# Mutational analysis of a minibinder against a cyanobacterial MerR family regulator

The surface covered by the binder lay in the C-terminal half of the target sequence, which came from a MerR family transcriptional regulator of Cyanophyceae and may represent a single domain. This surface was mostly helical, with short connecting loops, and mixed hydrophobic side chains with charged ones.

Target sequence: MVTTEMKGLLKIGEVAAVSHLPIKTIRYYEEIGLLTPAVRRSEANYRLFEPNVLGRLAFIKRSQSLGLSLREIQEILAVHDQGQLPCDDVKQNLQQKVQ

Starting binder, 94 residues: DSDFEDFLGDSFILDAFIFAAVFMIKKIAKKPKRGKKILKKAKKELKEYKEAEKKSPNFPKAKKLFNEAEEVIDLALKVLDDDDDDDDEEEEEE

Predicted complex (target, then binder):
């Protein structure tokens, strides 16, 4: 019986189909740690992905097109994953610098 | 058409744009021309997302996040513009 914890998870081929990325690209991103919070392992030890991986892949794809390196994207995602969202004081600090 | 909605139904990408703008200020202060170029592209792509999302039933909730991301990017651009064009120009002459 498949447990409810694995319900709704995506296989790498399903992620590739929806994201329009090659399977090898998704595999590479996972191997270098870009997808870590969204990845789970099945009992047979193949990759399963939380559905939120789709938004993460969209961010990675767009960030590369903007000119960010994969290393820089890793650093941004690491801060995001720790729950350290920009807050109102960041905006106030920027507003003070403009004035 | 529905591909775009699948990615945006998860507000992750909007939060990540805000983190990217903050990161560009902190990480690349020595290279403000690169930071400005990336942030201008990010603003353009965020604007395209916003236009595509206007038809989504989730747009009223997402509108605040779009506005926040645009505001942070605009402030970051002004900081890079005002604070210092002069500092980084010198490094490239060597």
């Amino acid at each position: 019986m498949v447990t409810t914890e694995m319900k709704g998870l995506l296989k790498i081929g399903e992620v590739a189909a929806v994201s329009h990325l090659p399977i090898k690209t998704i595999r590479y991103y996972e191997e270098i740690g870009l997808l870590t919070p969204a990845v789970r392992r099945s009992e047979a030890n193949y990759r399963l992905f939380e559905p939120n991986v789709l938004g993460r892949l969209a961010f990675i794809k767009r960030s590369q097109s903007l000119g960010l390196s994969l290393r820089e994207i890793q650093e941004i995602l690491a801060v995001h994953d720790q729950g350290q969202l920009p807050c109102d004081d960041v905006k106030q600090n920027l507003q003070q610098k403009v004035q | 058409d529905s591909d775009f909605e699948d990615f945006l139904g998860d507000s992750f990408i909007l939060d990540a744009f805000i983190f990217a703008a903050v990161f560009m200020i902190k990480k690349i202060a020595k290279k403000p021309k690169r930071g400005k170029k990336i942030l201008k592209k990010a603003k353009k792509e965020l604007k395209e997302y916003k236009e595509a999302e206007k038809k989504s039933p989730n747009f009223p909730k997402a509108k605040k996040l779009f506005n926040e991301a645009e505001e942070v990017i605009d402030l970051a651009l002004k900081v890079l513009d005002d604070d210092d064009d002069d500092d980084d120009e010198e490094e490239e002459e060597e």

All structures and binding effects described here were computed, not measured. In each trial, a script applied one or more mutations to the running best, initially the starting binder, which could not be placed reliably on the target. Mutated positions always refer to the binder.

## Trial 1

Mutation of F to T at position 7 left the ranking about the same. The change put a small polar side chain in place of an aromatic ring in helix 1, but neither version had a dependable placement from which to read contacts. The starting design remained the running best.

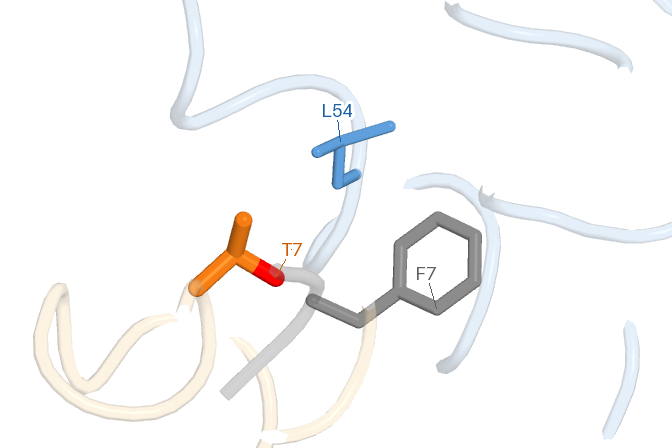
F to T at position 7 near target L54, with the old binder laid onto the new pose; in close-ups the old side chain is gray, the new one orange and target residues blue. Each close-up shows one of several predicted models, with close polar atoms joined by dashes; only those that persist from model to model count as bonds in the text.

## Trial 2

With I to M at position 13 and R to M at position 34, the design ranked lower and was discarded. Helix 1 exchanged a branched hydrophobic side chain for a flexible one, and helix 2 lost a positive charge. The binding mode stayed uncertain, so contacts could not explain the decline.

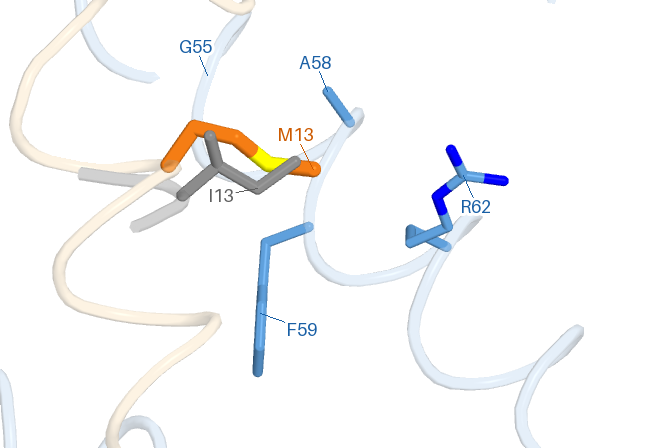
I to M at position 13, with target G55, A58, F59 and R62.

## Trial 3

Combining D to G at position 10 with F to W at position 23 made no appreciable difference to the ranking. These mutations removed a negative charge and enlarged an aromatic side chain in helix 1. The binder still had no well-defined position on the target, and neither was retained.

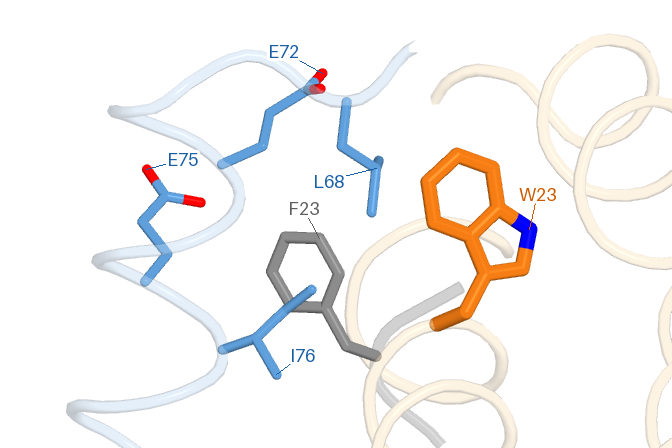
F to W at position 23, with target L68, E72, E75 and I76.

## Trial 4

The design carrying G to I at position 9 and K to N at position 31 was predicted to bind more tightly. It could now be placed on the target with confidence, although neither I9 in helix 1 nor N31 in the following loop made a persistent target contact.

Replacing flexible glycine may have steadied the helix, but the contacts did not explain the gain, and the effects of the mutations were not separated. Both entered the running best.

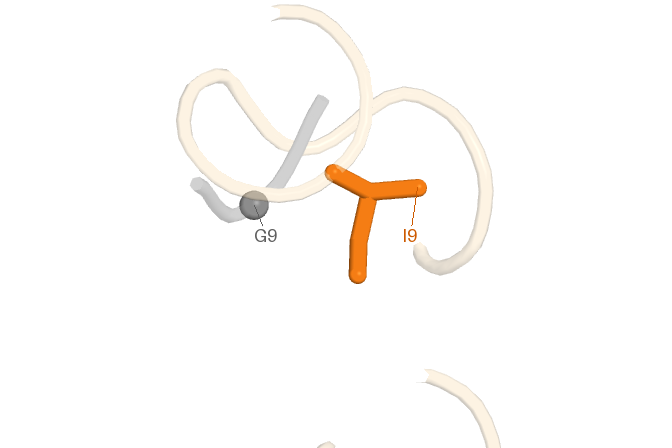
G to I at position 9, with the old binder laid onto the new pose and no target residue near enough to draw.

## Trial 5

The mutations E to D at position 68 and D to E at position 88 gave a design that ranked about level with the running best. In helix 3, binder E68 had lain near the like charge of target D88, whereas the shorter D68 formed a salt bridge with target K91. The binder's own position 88, in a loop, had no lasting target contact in either form. The apparently better charge pairing brought no net gain, and the variant was set aside.

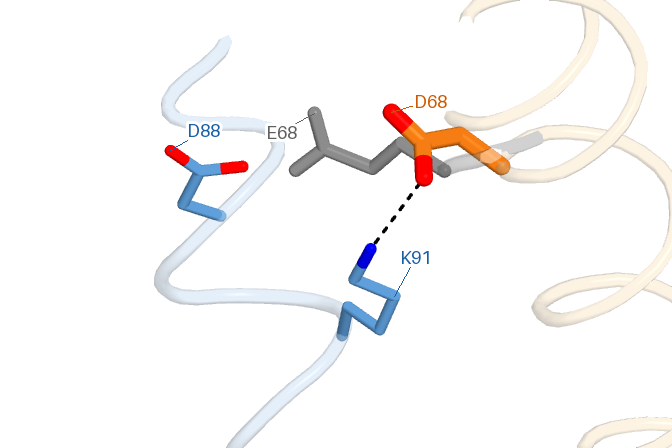
E to D at position 68, with target D88 and K91.

## Trial 6

Predicted binding was essentially unchanged by K to S at position 26. Neither side chain at this helix 1 position engaged the target consistently. Elsewhere, binder V72 came to rest against target V90, but this did not lift the ranking, and K26 was kept.

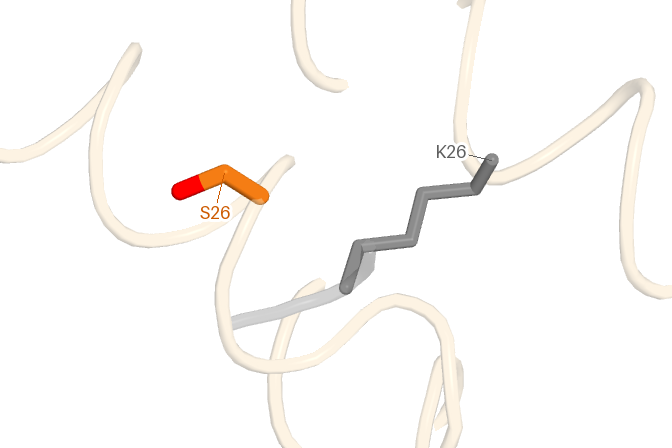
K to S at position 26, with the old binder laid onto the new pose and no target residue within drawing range.

## Trial 7

With F to V at position 19 and E to D at position 68, the design ranked higher and became the running best. Binder F19 had made no stable target contact, whereas V19 nestled among target I76, V79, H80 and L85. Binder D68 exchanged its predecessor's proximity to target D88 for packing against C87 and K91 and a salt bridge with K91. Binder V72 also met target V90.

The D68 salt bridge and the V72 contact had each appeared earlier without benefit. This suggested that compact valine suited a largely hydrophobic patch that phenylalanine did not fit, although V19 was never tested alone and the mutations may have cooperated.

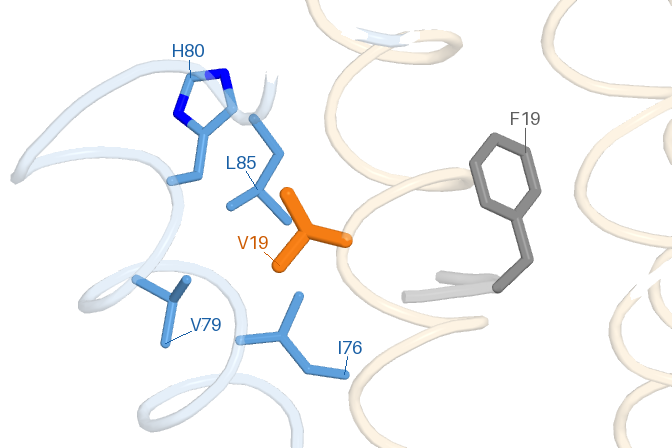
F to V at position 19, with target I76, V79, H80 and L85 and the old binder laid onto the new pose.

## Trial 8

After V to Q at position 72 and L to D at position 75, the binder was predicted to bind more weakly. In helix 3, V72 had lain against target V90, and L75 against target K91, L94 and Q95. Neither polar replacement held a target contact.

The binder also shifted. Its D15 reached target P86, while its V22, F23 and D68 lost their packing against target V90, E72 and C87, respectively. The nonpolar surface around target V90 and L94 probably needed hydrophobic partners, though the loss could not be assigned to one mutation. Both were rejected.

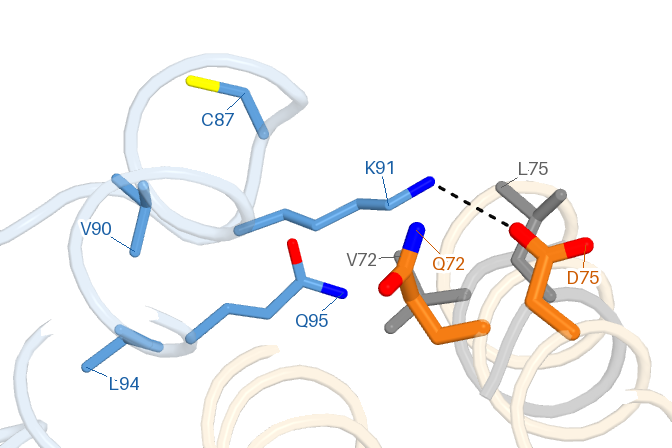
L to D at position 75 and V to Q at position 72, with target C87, V90, K91, L94 and Q95.

## Trial 9

The pair F to V at position 23 and I to E at position 38 ranked far lower. Binder F23 had covered target E72, E75 and I76, and I38 in helix 2 had leaned on target L68. After mutation, the complex could no longer be modelled reliably. Valine may have been too small to replace the ring, and glutamate would be a poor partner for leucine; either or both could have been responsible. The running best was unchanged.

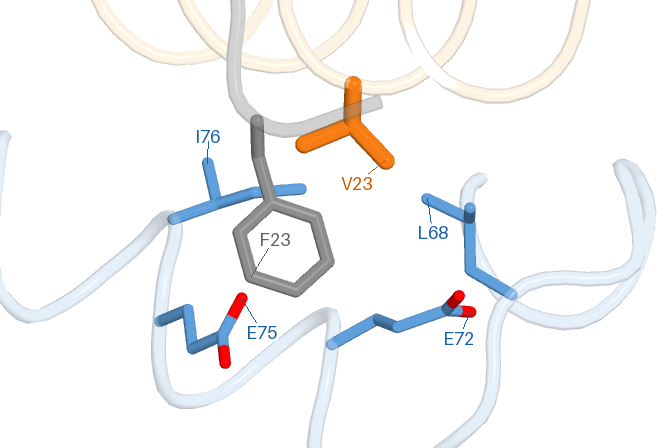
F to V at position 23, with target L68, E72, E75 and I76.

## Trial 10

Mutating R to Y at position 34 and A to G at position 76 produced a binder predicted to bind much more weakly. Binder R34 had donated a hydrogen bond to the backbone of target G67 and formed a salt bridge with target E72, while A76 had only grazed target L94.

The variant had no trustworthy placement and was dropped. Tyrosine could not supply arginine's charge, but glycine might also have loosened helix 3, so the cause remained unresolved.

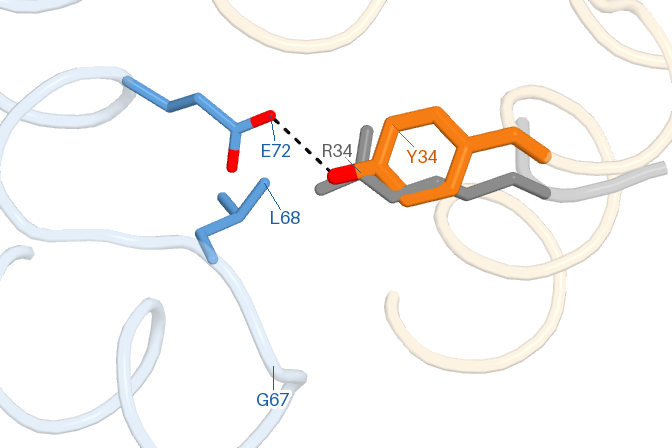
R to Y at position 34, with target G67, L68 and E72.

## Trial 11

The ranking held roughly steady with Y to D at position 49 and D to K at position 82. In helix 2, the packing of Y49 against target R62 gave way to a salt bridge from D49. In helix 3, D82 had merely brushed target V98, whereas K82 packed against it and hydrogen bonded to the backbone of target V98 and Q99. Binder I9 lost a contact with target L54. Gains and losses may have offset each other, and neither mutation was carried forward.

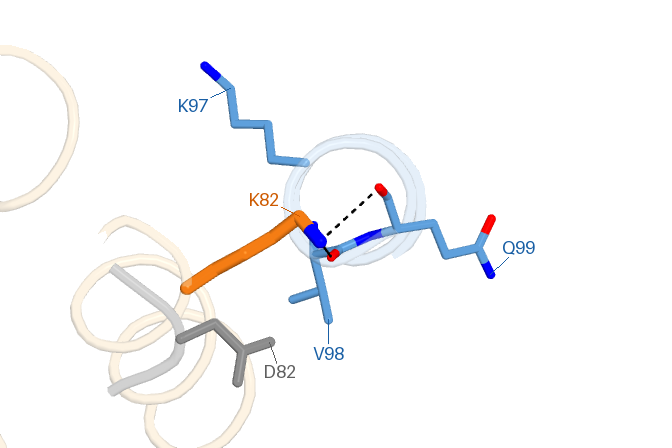
D to K at position 82, with target K97, V98 and Q99.

## Trial 12

A variant with F to I at position 23 and D to F at position 68 ranked far below the running best. It lacked both the ring that had lain across target E72, E75 and I76 and the carboxylate that had paired with target K91, and its binding mode became uncertain. As in trial 9, a branched aliphatic residue at position 23 accompanied a large decline, but a second mutation again confounded the comparison. The variant was discarded.

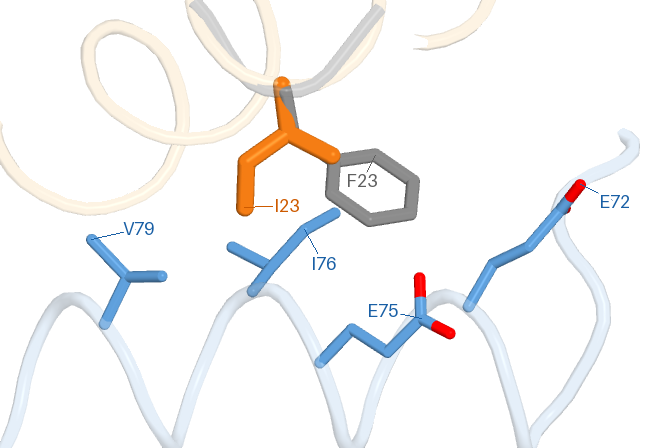
F to I at position 23, with target E72, E75, I76 and V79.

## Trial 13

Much weaker binding was predicted for F to L at position 17 together with R to K at position 34. Binder F17 had rested on target R62, and R34 had linked target G67 and E72. Although both mutations were conservative, no reliable arrangement of the complex remained.

Leucine lacks a flat face to lay against arginine, and lysine keeps arginine's charge without its planar array of hydrogen bond donors. Either difference might have mattered, and F17 and R34 were retained.

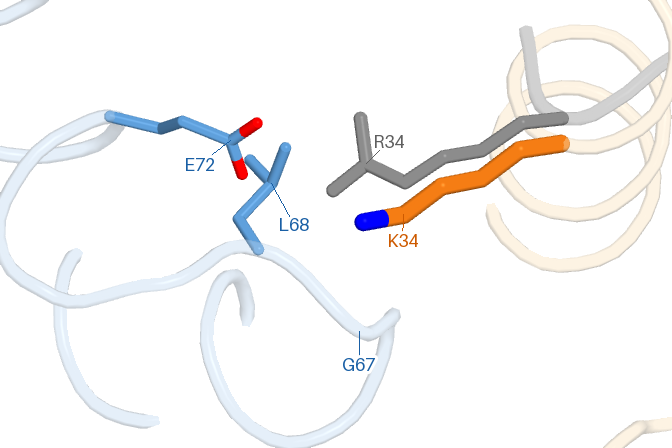
R to K at position 34, with target G67, L68 and E72.

## Trial 14

On its own, F to W at position 23 ranked higher and was adopted into the running best. W23 preserved the packing against target E72, E75 and I76 and added a hydrogen bond to E75. The indole probably suited this boundary between hydrophobic and acidic surface because it offered both a broad ring and an NH donor.

The same mutation had brought no gain in trial 3, where it accompanied a glycine substitution in a binder without a settled placement. Its benefit may therefore have depended on an established interface.

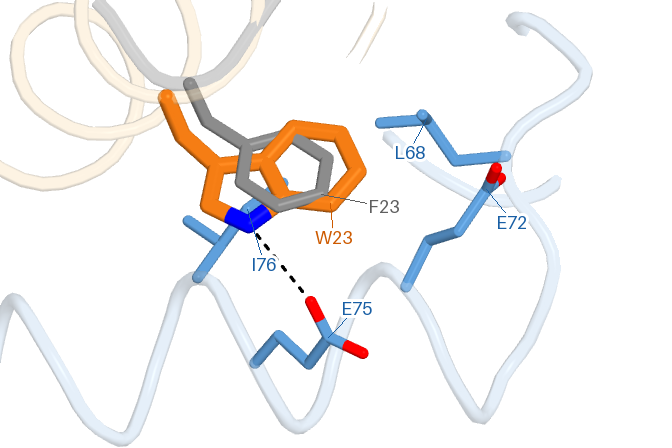
F to W at position 23, with target L68, E72, E75 and I76.

## Trial 15

The binder with Y to I at position 49 and E to D at position 71 was predicted to bind more weakly. I49 still touched target R62, and D71 in helix 3 kept both the packing and the salt bridge with target K91. The contacts thus offered no explanation, although loss of the ring or the shorter reach of aspartate might have worsened their geometry. Neither mutation was kept.

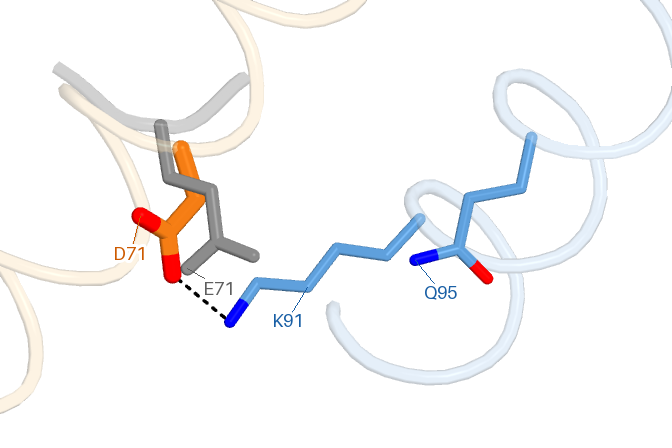
E to D at position 71, with target K91 and Q95.

## Trial 16

Introducing I to E at position 13 and V to L at position 19 sent the design far lower in the ranking. Binder I13 had fitted against target G55 and A58, whereas E13 instead packed and formed a salt bridge with target R62. L19 still met target I76 and H80 but no longer reached V79 or L85.

Elsewhere, binder F12, W23 and I25 gained contacts with target F59, L68 and L94, respectively, while binder I9, A20 and I38 lost theirs with target G55, I76 and L68. The new interactions apparently did not compensate for disturbing the close hydrophobic fit of helix 1, and the running best stood.

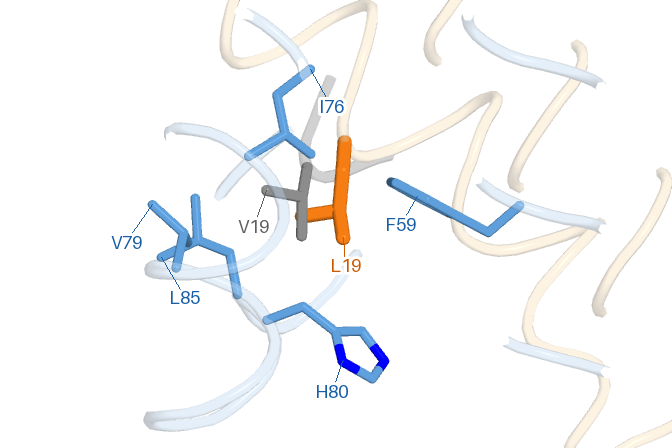
V to L at position 19, with target F59, I76, V79, H80 and L85.

## Trial 17

With A to L at position 20 and D to N at position 82, the design was predicted to bind more tightly. Binder A20 had touched only target I76, whereas L20 extended to F59 and L68 as well. N82 hydrogen bonded to the backbone of target V98, where D82 had made no persistent contact, and binder I9 lost its contact with target G55.

Leucine plausibly filled hydrophobic space left open by alanine, and the asparagine amide offered a donor that aspartate lacked. Their contributions were not separated, and both were carried forward.

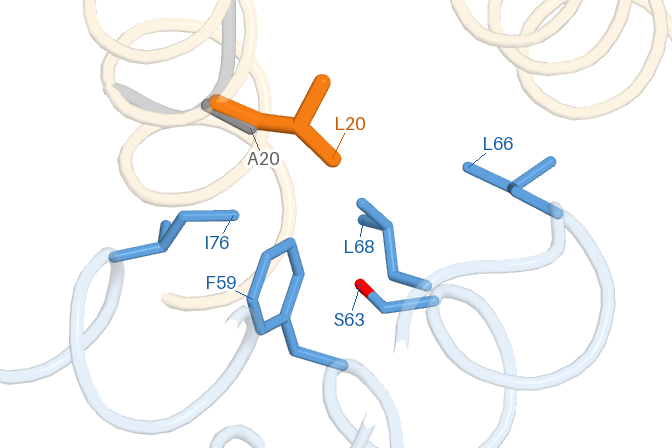
A to L at position 20, with target F59, S63, L66, L68 and I76.

## Final design

The design from trial 17 was the best overall, ranking far higher than the start and having a confidently predicted interface. It differed from the start by I9, V19, L20, W23, N31, D68 and N82.

Final sequence: DSDFEDFLIDSFILDAFIVLAVWMIKKIAKNPKRGKKILKKAKKELKEYKEAEKKSPNFPKAKKLFNDAEEVIDLALKVLDNDDDDDDEEEEEE

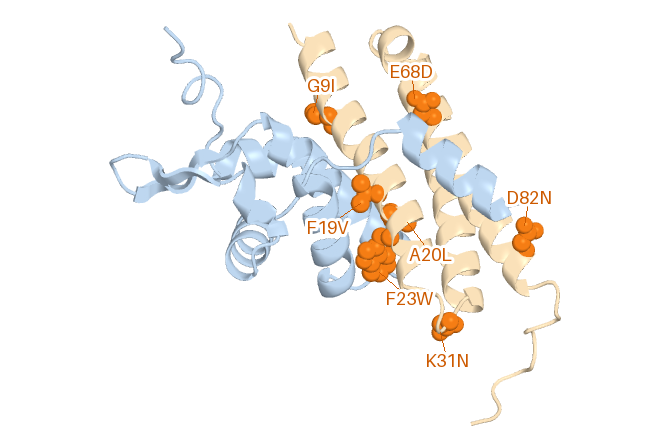
The whole final complex, with the target in pale blue, the binder in pale orange and side chains that differ from the start as orange spheres.

## What the target wanted from a binder

The predictions favored a closely fitted hydrophobic face on binder helix 1. I9, F12, I13 and A16 lay along target residues between L54 and F59, F17 lay against target R62, and I18 and V22 met target V90. Around target I76, the preferred combination was compact valine at position 19, larger leucine at position 20 and tryptophan at position 23, whose hydrogen-bonding ring gave the only gain isolated to a single mutation.

On helix 2, the favored designs kept R34 for target G67 and E72, hydrophobic I38 for target L68, and E45 and Y49 beside target R62. On helix 3, they paired acidic D68 and E71 with target K91, placed hydrophobic V72, L75 and V79 along the surface around target V90 and L94, and offered N82 to the backbone of target V98.

The predictions disfavored variants with polar or charged residues at binder positions 13, 38, 72 and 75, aliphatic residues at position 23, or any tested replacement of R34. Variants with seemingly mild changes at positions 17, 19, 49 and 71 also ranked lower, as did those with phenylalanine at 68 or glycine at 76. These cautions all came from paired mutations and so remained inferences for any single position. A new salt bridge did not reliably raise the ranking, and the favored designs added polar contacts while preserving the central hydrophobic fit.